Biochemist: The target is carbon monoxide dehydrogenase subunit G from Bacteroidota, possibly one domain of it: MQLTGSHVVNAPVQTIWAMLMDTDVLAQIVPAVSRLEKVAENEYKAIAEIKLGPVSGSFSGSLSLADIRENEGYTLLVKQNSKIGNADATVNMALKPVGDNQTEVSFDGNARLSGLLARTGQRVISGVATTLTKQFFENLEGAVANAQ

The starting nanobody, numbered sequentially along its chain, is: EVQLVESGGGLVQPGGSLRLSCAASGRTSSIHIMAWFRQAPGQEREFVAGITSRSGVALYADSVRGRFTNSRDNSKNTLYLQMNSLRAEDTAVYYCAASAVSGFKDRQRPEYFDYWGQGTLVTVSS

Structure prediction before any mutation:
């Protein structure tokens, strides 16, 4: 399953980078996350509660960052488990300045689903992914707007 | 240990303004979030506004959004709450709180805060 998203955020790249690297801010931005615990350098334990119809449930597992290029991007490695199946993903995150106070934040990656999630129709799973992507960018814009 | 001292409470007319201060001292480098909570008589303590230590991202309860503003001094050890367009329902004891725990999404619950001030009373009345 392919994962893609892009949005121009009204902030300098350094501001957005600092937020994405700040666990306290990241926990507010990542949709459905109830806990994001840093367990080692570039490694986190994450708990998420998703309530999107047939994809509803509690997910837990790990998030790891690799290939970190300051102010430019990183690779996100996701391994999440739930009673309805597992989701493993590799996502490339990129930040690109596109104006004085504007940054394009984009991601591109792939997810492997198992269990009931793997048997769920592609349209349903794509709808969930779209909803989570929209929430992520809305939360990021909110954090930017409320930053001091 | 972190110590928090609030000031700035008082009596104000509806539509008026008031600025609260919270001075943090001690091991302030361990603070991940500072916040204001309030408690009206017969009610549970409720989140008002917060701010993350590193990035300075402010959070507001819906009931105060657009009326209240968090800010900090240059040291980031004093948290201010500018309260504008005050209403009778804003009457409460306001508490400064700080958390040394990171990564919780729902940082609006009092049990996630390790340090508390003694509170300052705000009364909005004609």
């Amino acid at each position: 399953m392919q994962l893609t998203g892009s949005h121009v955020v009204n902030a300098p790249v350094q501001t957005i980078w600092a937020m994405l690297m700040d666990t306290d801010v990241l926990a507010q931005i990542v949709p459905a996350v109830s806990r994001l615990e840093k367990v080692a350098e570039n490694e986190y334990k994450a708990i998420a509660e998703i309530k999107l119809g047939p994809v509803s449930g509690s997910f837990s597992g790990s998030l790891s960052l690799a290939d970190i290029r300051e102010n430019e991007g990183y690779t996100l490695l996701v391994k999440q488990n739930s009673k309805i199946g597992n989701a493993d993903a590799t996502v490339n995150m990129a930040l690109k300045p596109v104006g004085d106070n504007q940054t394009e934040v984009s991601f591109d990656g792939n997810a492997r689903l198992s269990g009931l999630l793997a048997r769920t129709g592609q349209r349903v799973i794509s709808g969930v992914a779209t909803t989570l992507t929209k929430q992520f960018f809305e939360n990021l814009e909110g954090a930017v707007a409320n930053a001091q | 240990e972190v110590q928090l001292v609030e000031s700035g409470g008082g009596l104000v007319q509806p539509g008026g303004s008031l600025r609260l201060s919270c001075a943090a001292s001690g091991r302030t480098s361990s603070i991940h979030i500072m916040a204001w909570f309030r408690q009206a008589p017969g009610q549970e303590r409720e989140f008002v506004a917060g701010i993350t230590s590193r990035s300075g991202v402010a959070l507001y309860a819906d009931s105060v959004r657009g009326r209240f503003t968090n800010s900090r001094d240059n040291s980031k050890n004093t948290l201010y709450l500018q309260m504008n367009s005050l209403r009778a329902e804003d009457t409460a004891v306001y508490y400064c709180a700080a958390s040394a725990v990171s990564g919780f999404k729902d940082r609006q619950r009092p049990e996630y805060f390790d340090y508390w001030g003694q509170g300052t009373l705000v009364t909005v009345s004609s």

Structural biologist: Every structure and outcome we discuss is a computational prediction, not a measurement.

Biochemist: How does a candidate with T52S, K105Q and R109K compare with the start?

Structural biologist: It ranks far lower, with no reliable docking. Originally, T52 in CDR2 rests against target D24 and V25. K105 in CDR3 hydrogen-bonds to the backbone of target Q28 and V30, while binder R109 has no consistent contact. Losing lysine's charge could matter, but the changes cannot be separated.

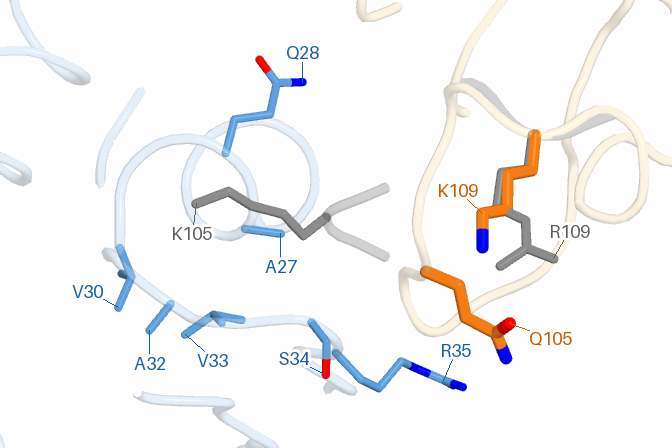
K105Q and R109K overlaid on the earlier pose near target Q28, V30 and S34, with old side chains gray, new ones orange and target residues blue. Dashes in these pictures mark polar contacts in a single prediction; a bond that most other predictions lack is treated as absent in the text.

Biochemist: What about G103S, in CDR3?

Structural biologist: Far lower, and its placement is uncertain. The glycine's backbone hydrogen-bonds to target D24 and to the backbone of target L36. Such a close approach may leave no room for a side chain.

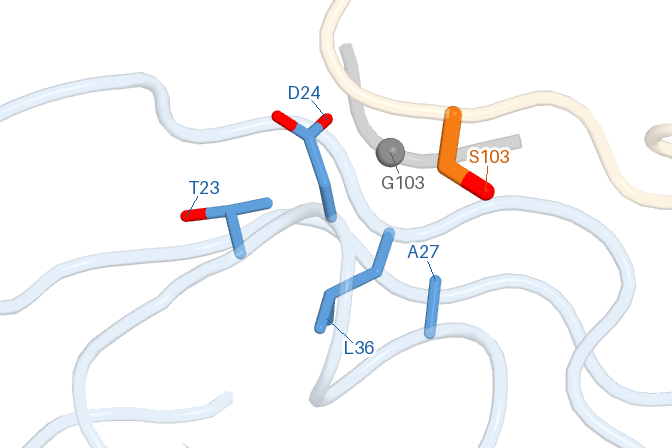
G103S overlaid on the earlier pose, beside target D24 and L36.

Biochemist: And T52S with S102L and K105L?

Structural biologist: That candidate also ranks far lower, without a dependable pose. Binder S102 only grazes the target, but leucine at 105 cannot make lysine's side-chain hydrogen bonds. That is one possible cause among the three changes.

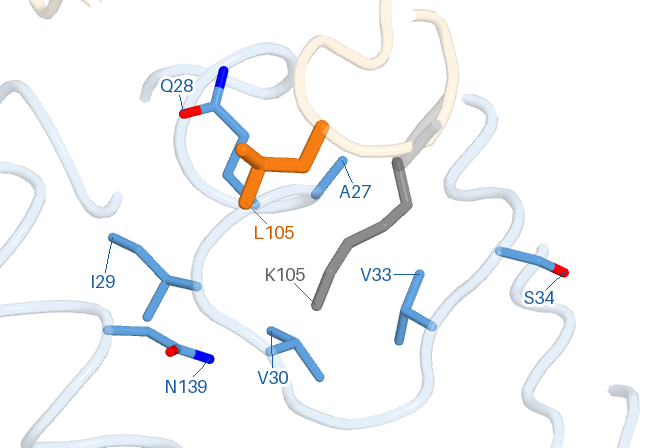
K105L overlaid on the earlier pose, near target Q28, V30 and S34.

Biochemist: What do I51N and T52V do to CDR2?

Structural biologist: The ranking falls a long way, and no convincing complex emerges. Binder I51 lies against target Q148, and asparagine makes that position polar. Valine keeps threonine's shape but lacks its hydroxyl beside target D24. Either could be responsible.

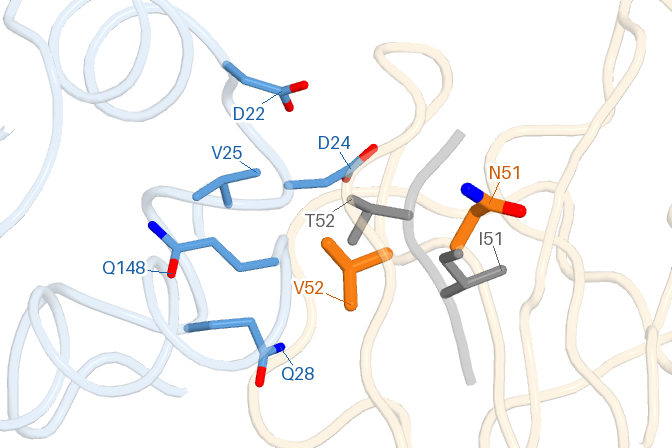
I51N and T52V with target D24, V25 and Q148.

Biochemist: How does F104S fare?

Structural biologist: It ranks about level, so the start remains the running best. The CDR3 phenylalanine leans on target R35, whereas serine only brushes it, and binder K105 loses its hydrogen bond to target Q28. The ring appears dispensable.

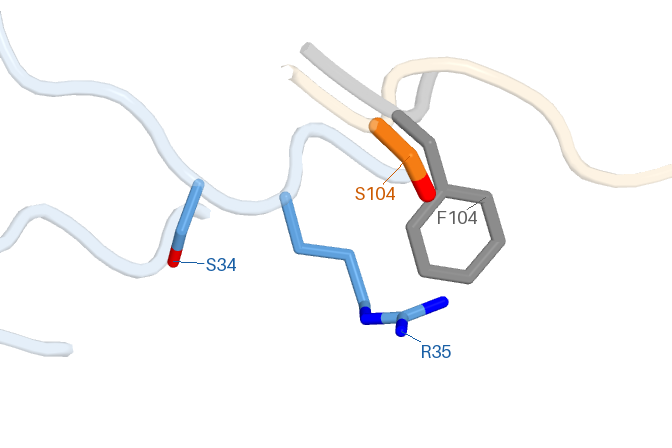
F104S beside target S34 and R35.

Biochemist: What happens with G103N?

Structural biologist: It ranks far lower, with no trustworthy pose. Asparagine offers polar groups but, like serine, may disrupt the backbone's approach to target D24 and L36.

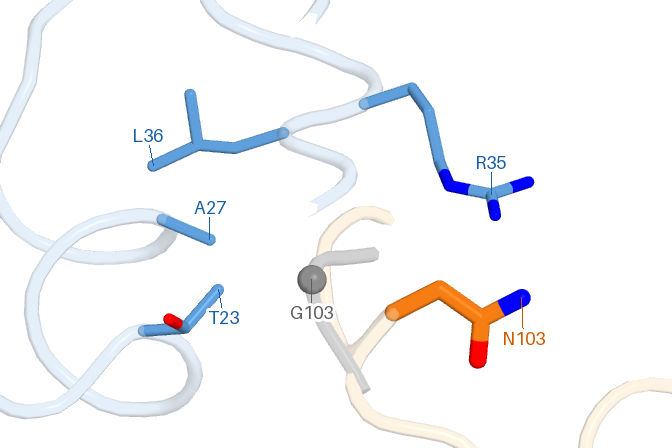
G103N overlaid on the earlier pose, near target T23, A27 and L36.

Biochemist: And T52V paired with R54K?

Structural biologist: Well below the running best, and the docking is unresolved. R54 in CDR2 skims target M21 and D22, and lysine preserves its charge. Suspicion falls on T52V, but it is not tested alone.

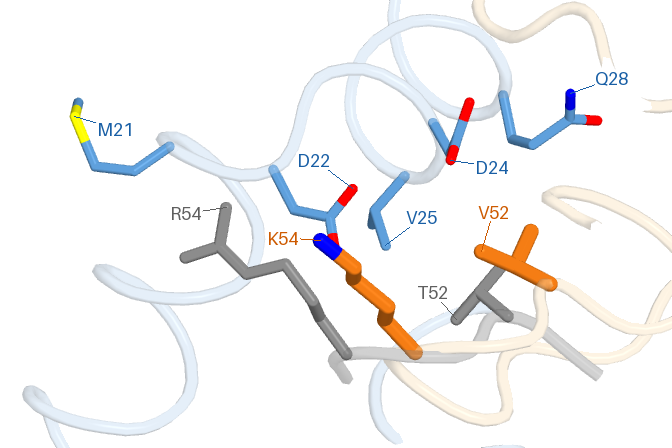
T52V and R54K with target M21, D22, D24 and V25.

Biochemist: Suppose CDR3 takes V101I, S102R and G103L.

Structural biologist: Then it ranks far lower and finds no clear placement. Binder V101 has no lasting contact and S102 very little. Losing G103 could suffice, given the earlier results, though the other changes may contribute.

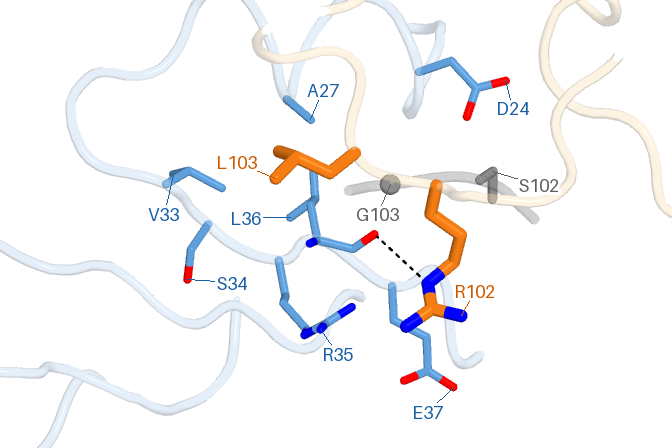
S102R and G103L with target D24, R35 and L36.

Biochemist: What about R54P alone?

Structural biologist: This candidate ranks far lower, again without a reliable pose. The arginine's faint contacts don't explain that. Proline restricts the backbone and might distort the loop where neighboring S55 bonds to target D22.

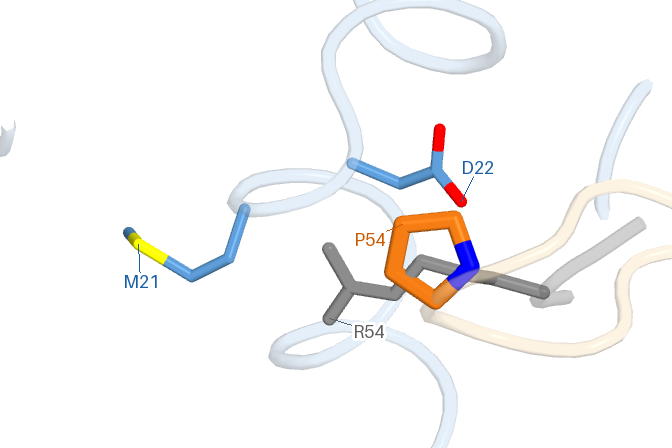
R54P near target M21 and D22.

Biochemist: Where does F104M land?

Structural biologist: It ranks higher and becomes the running best. Methionine still rests on target R35, while binder K105 gains contact with target A27 and loses its hydrogen bond to Q28. Perhaps a flexible chain retains the packing serine gives up while letting the loop settle better than the ring does.

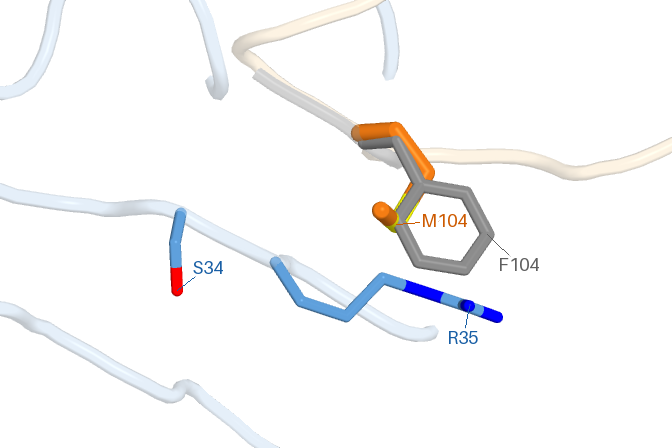
F104M beside target S34 and R35.

Biochemist: On top of that, what do K105R, R107Y and Y112L do?

Structural biologist: The candidate ranks higher, and all three are carried forward. Where lysine hydrogen-bonds to the backbone of target V30, arginine reaches those of A27, V30 and V33, keeping the main-chain pairing with S34. Its broad, charged tip suits backbone carbonyls.

Binder position 107 trades a salt bridge with target D24 for packing on Q28, and the M104 backbone also bonds to Q28. Position 112 has no regular contact either way. R105 is a plausible source of the gain, but nothing isolates it.

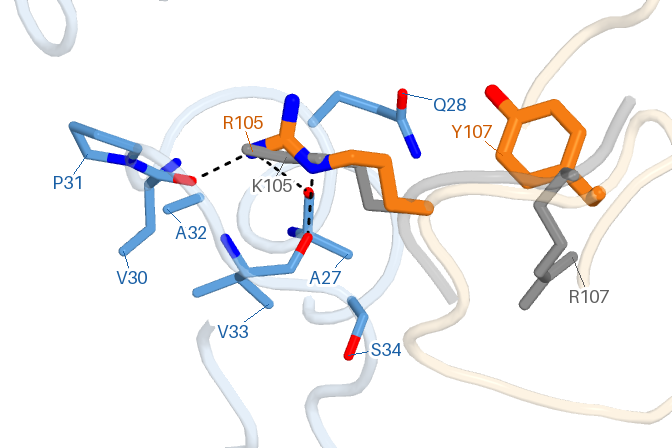
K105R and R107Y with target A27, Q28, V30 and V33.

Biochemist: And adding A58S and Y107I?

Structural biologist: Higher again, making this the running best. Position 58 in CDR2 keeps its main-chain hydrogen bond with target N146. Isoleucine at 107 only grazes target Q28, and binder I51 no longer packs against target Q148. These contacts don't account for the improvement.

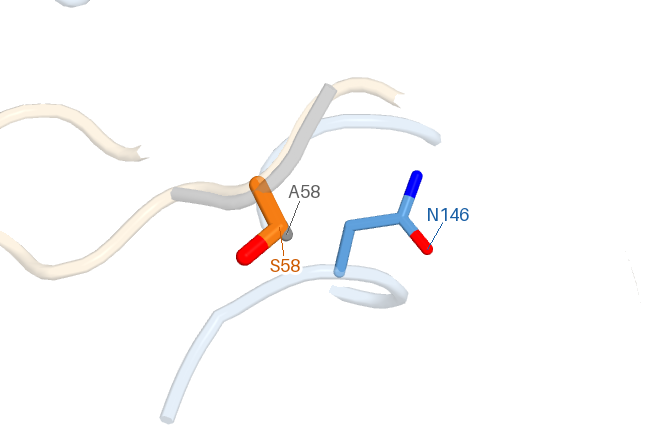
A58S beside target N146.

Biochemist: What does S102K do?

Structural biologist: It ranks far lower. Serine lightly touches target D24, R35 and L36, whereas lysine lies against T23. The added contact evidently doesn't help; a long, positive side chain may unsettle the loop next to binder G103.

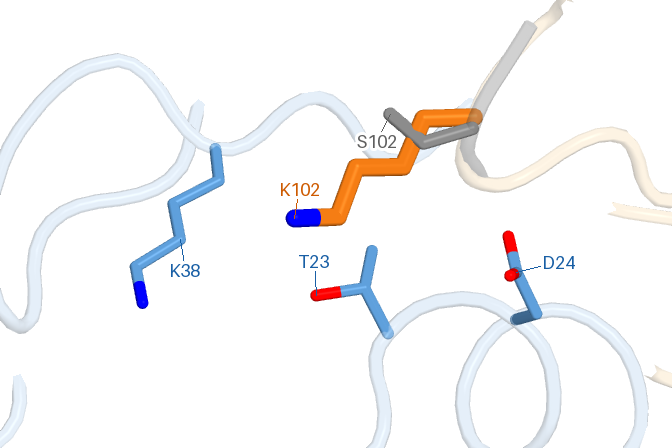
S102K with target T23, D24 and K38.

Biochemist: How about H32Q with S58G?

Structural biologist: The pair ranks far lower. H32 in CDR1 packs and hydrogen-bonds with target D24, which glutamine hardly reaches. Binder G58 keeps the main-chain bond to target N146 and adds further bonding, and binder Y60 now leans on N146 too. I suspect the lost histidine contact, though glycine could also loosen CDR2.

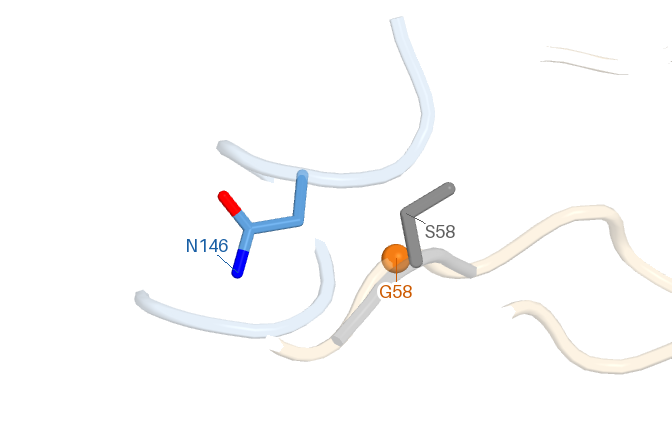
S58G beside target N146.

Biochemist: And S55A?

Structural biologist: It ranks lower. Serine bonds to target D22 through both backbone and hydroxyl, and alanine keeps only the backbone bond. Framework N70 gains a hydrogen bond to target Q148, apparently too little compensation for the hydroxyl.

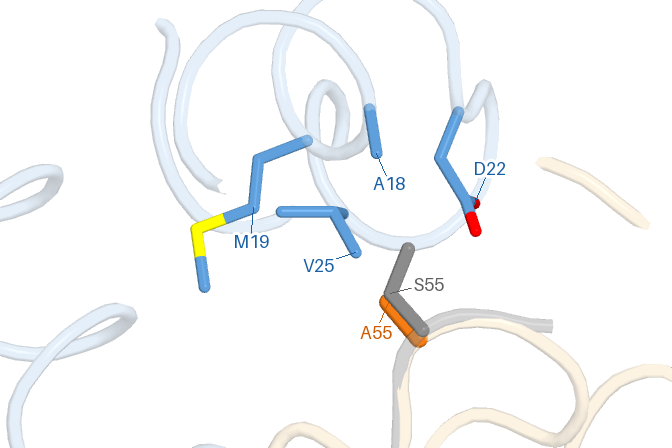
S55A with target D22 and V25.

Biochemist: What comes of G103A?

Structural biologist: A far lower rank, with no credible docking. Even a methyl group seems too much near target D24 and L36, or the loop may need a backbone shape that glycine adopts most easily.

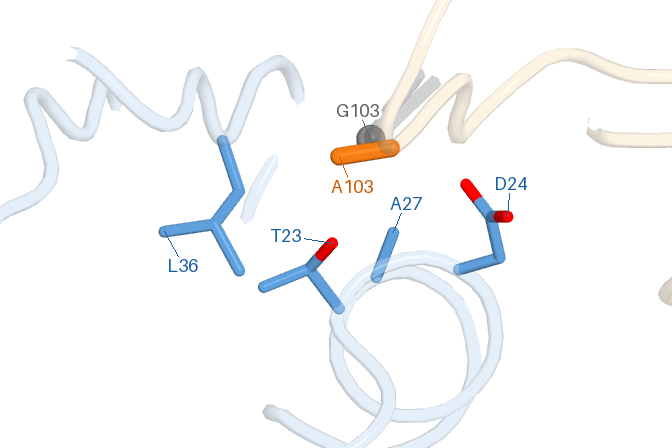
G103A with target D24, A27 and L36.

Biochemist: And S102E together with G103D?

Structural biologist: That ranks far lower too, its position on the target undetermined. Both changes bring negative charge near target D24, so repulsion may compound the loss of glycine.

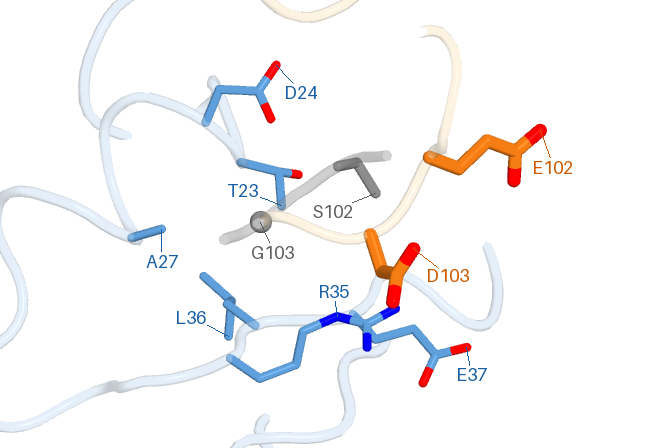
S102E and G103D overlaid on the earlier pose, near target D24, R35 and L36.

Biochemist: Which design comes out best overall?

Structural biologist: The one carrying A58S, F104M, K105R, R107I and Y112L. It ranks far higher than the start, with a confidently predicted interface. Its sequence is: EVQLVESGGGLVQPGGSLRLSCAASGRTSSIHIMAWFRQAPGQEREFVAGITSRSGVSLYADSVRGRFTNSRDNSKNTLYLQMNSLRAEDTAVYYCAASAVSGMRDIQRPELFDYWGQGTLVTVSS

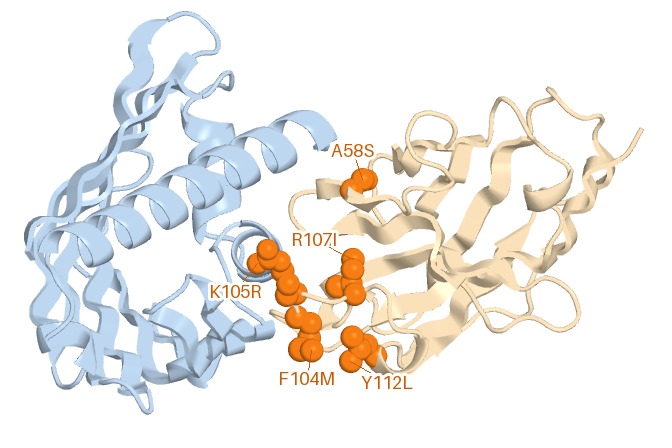
The final complex, with the target pale blue, the binder pale orange and side chains that differ from the start as orange spheres.

Biochemist: So what does this target want from a binder?

Structural biologist: The predictions favor a CDR3 that lies close against it. Glycine at binder position 103 lets the backbone meet target D24 and L36. Methionine at 104 covers target R35, and arginine at 105 pairs with target S34 while bonding to the backbone around A27 and V30.

They also favor polar partners for the target's aspartates: a serine hydroxyl at 55 for D22 and, less certainly, histidine at 32 and threonine at 52 by D24. Hydrophobic V57 covers target V25 and A143, and the backbones of binder G56 and S58 hold target Q148 and N146, although positions 56 and 57 are never varied.

The models argue against any side chain at 103, proline at 54, lysine and perhaps other large residues at 102, and removing the hydroxyl at 55.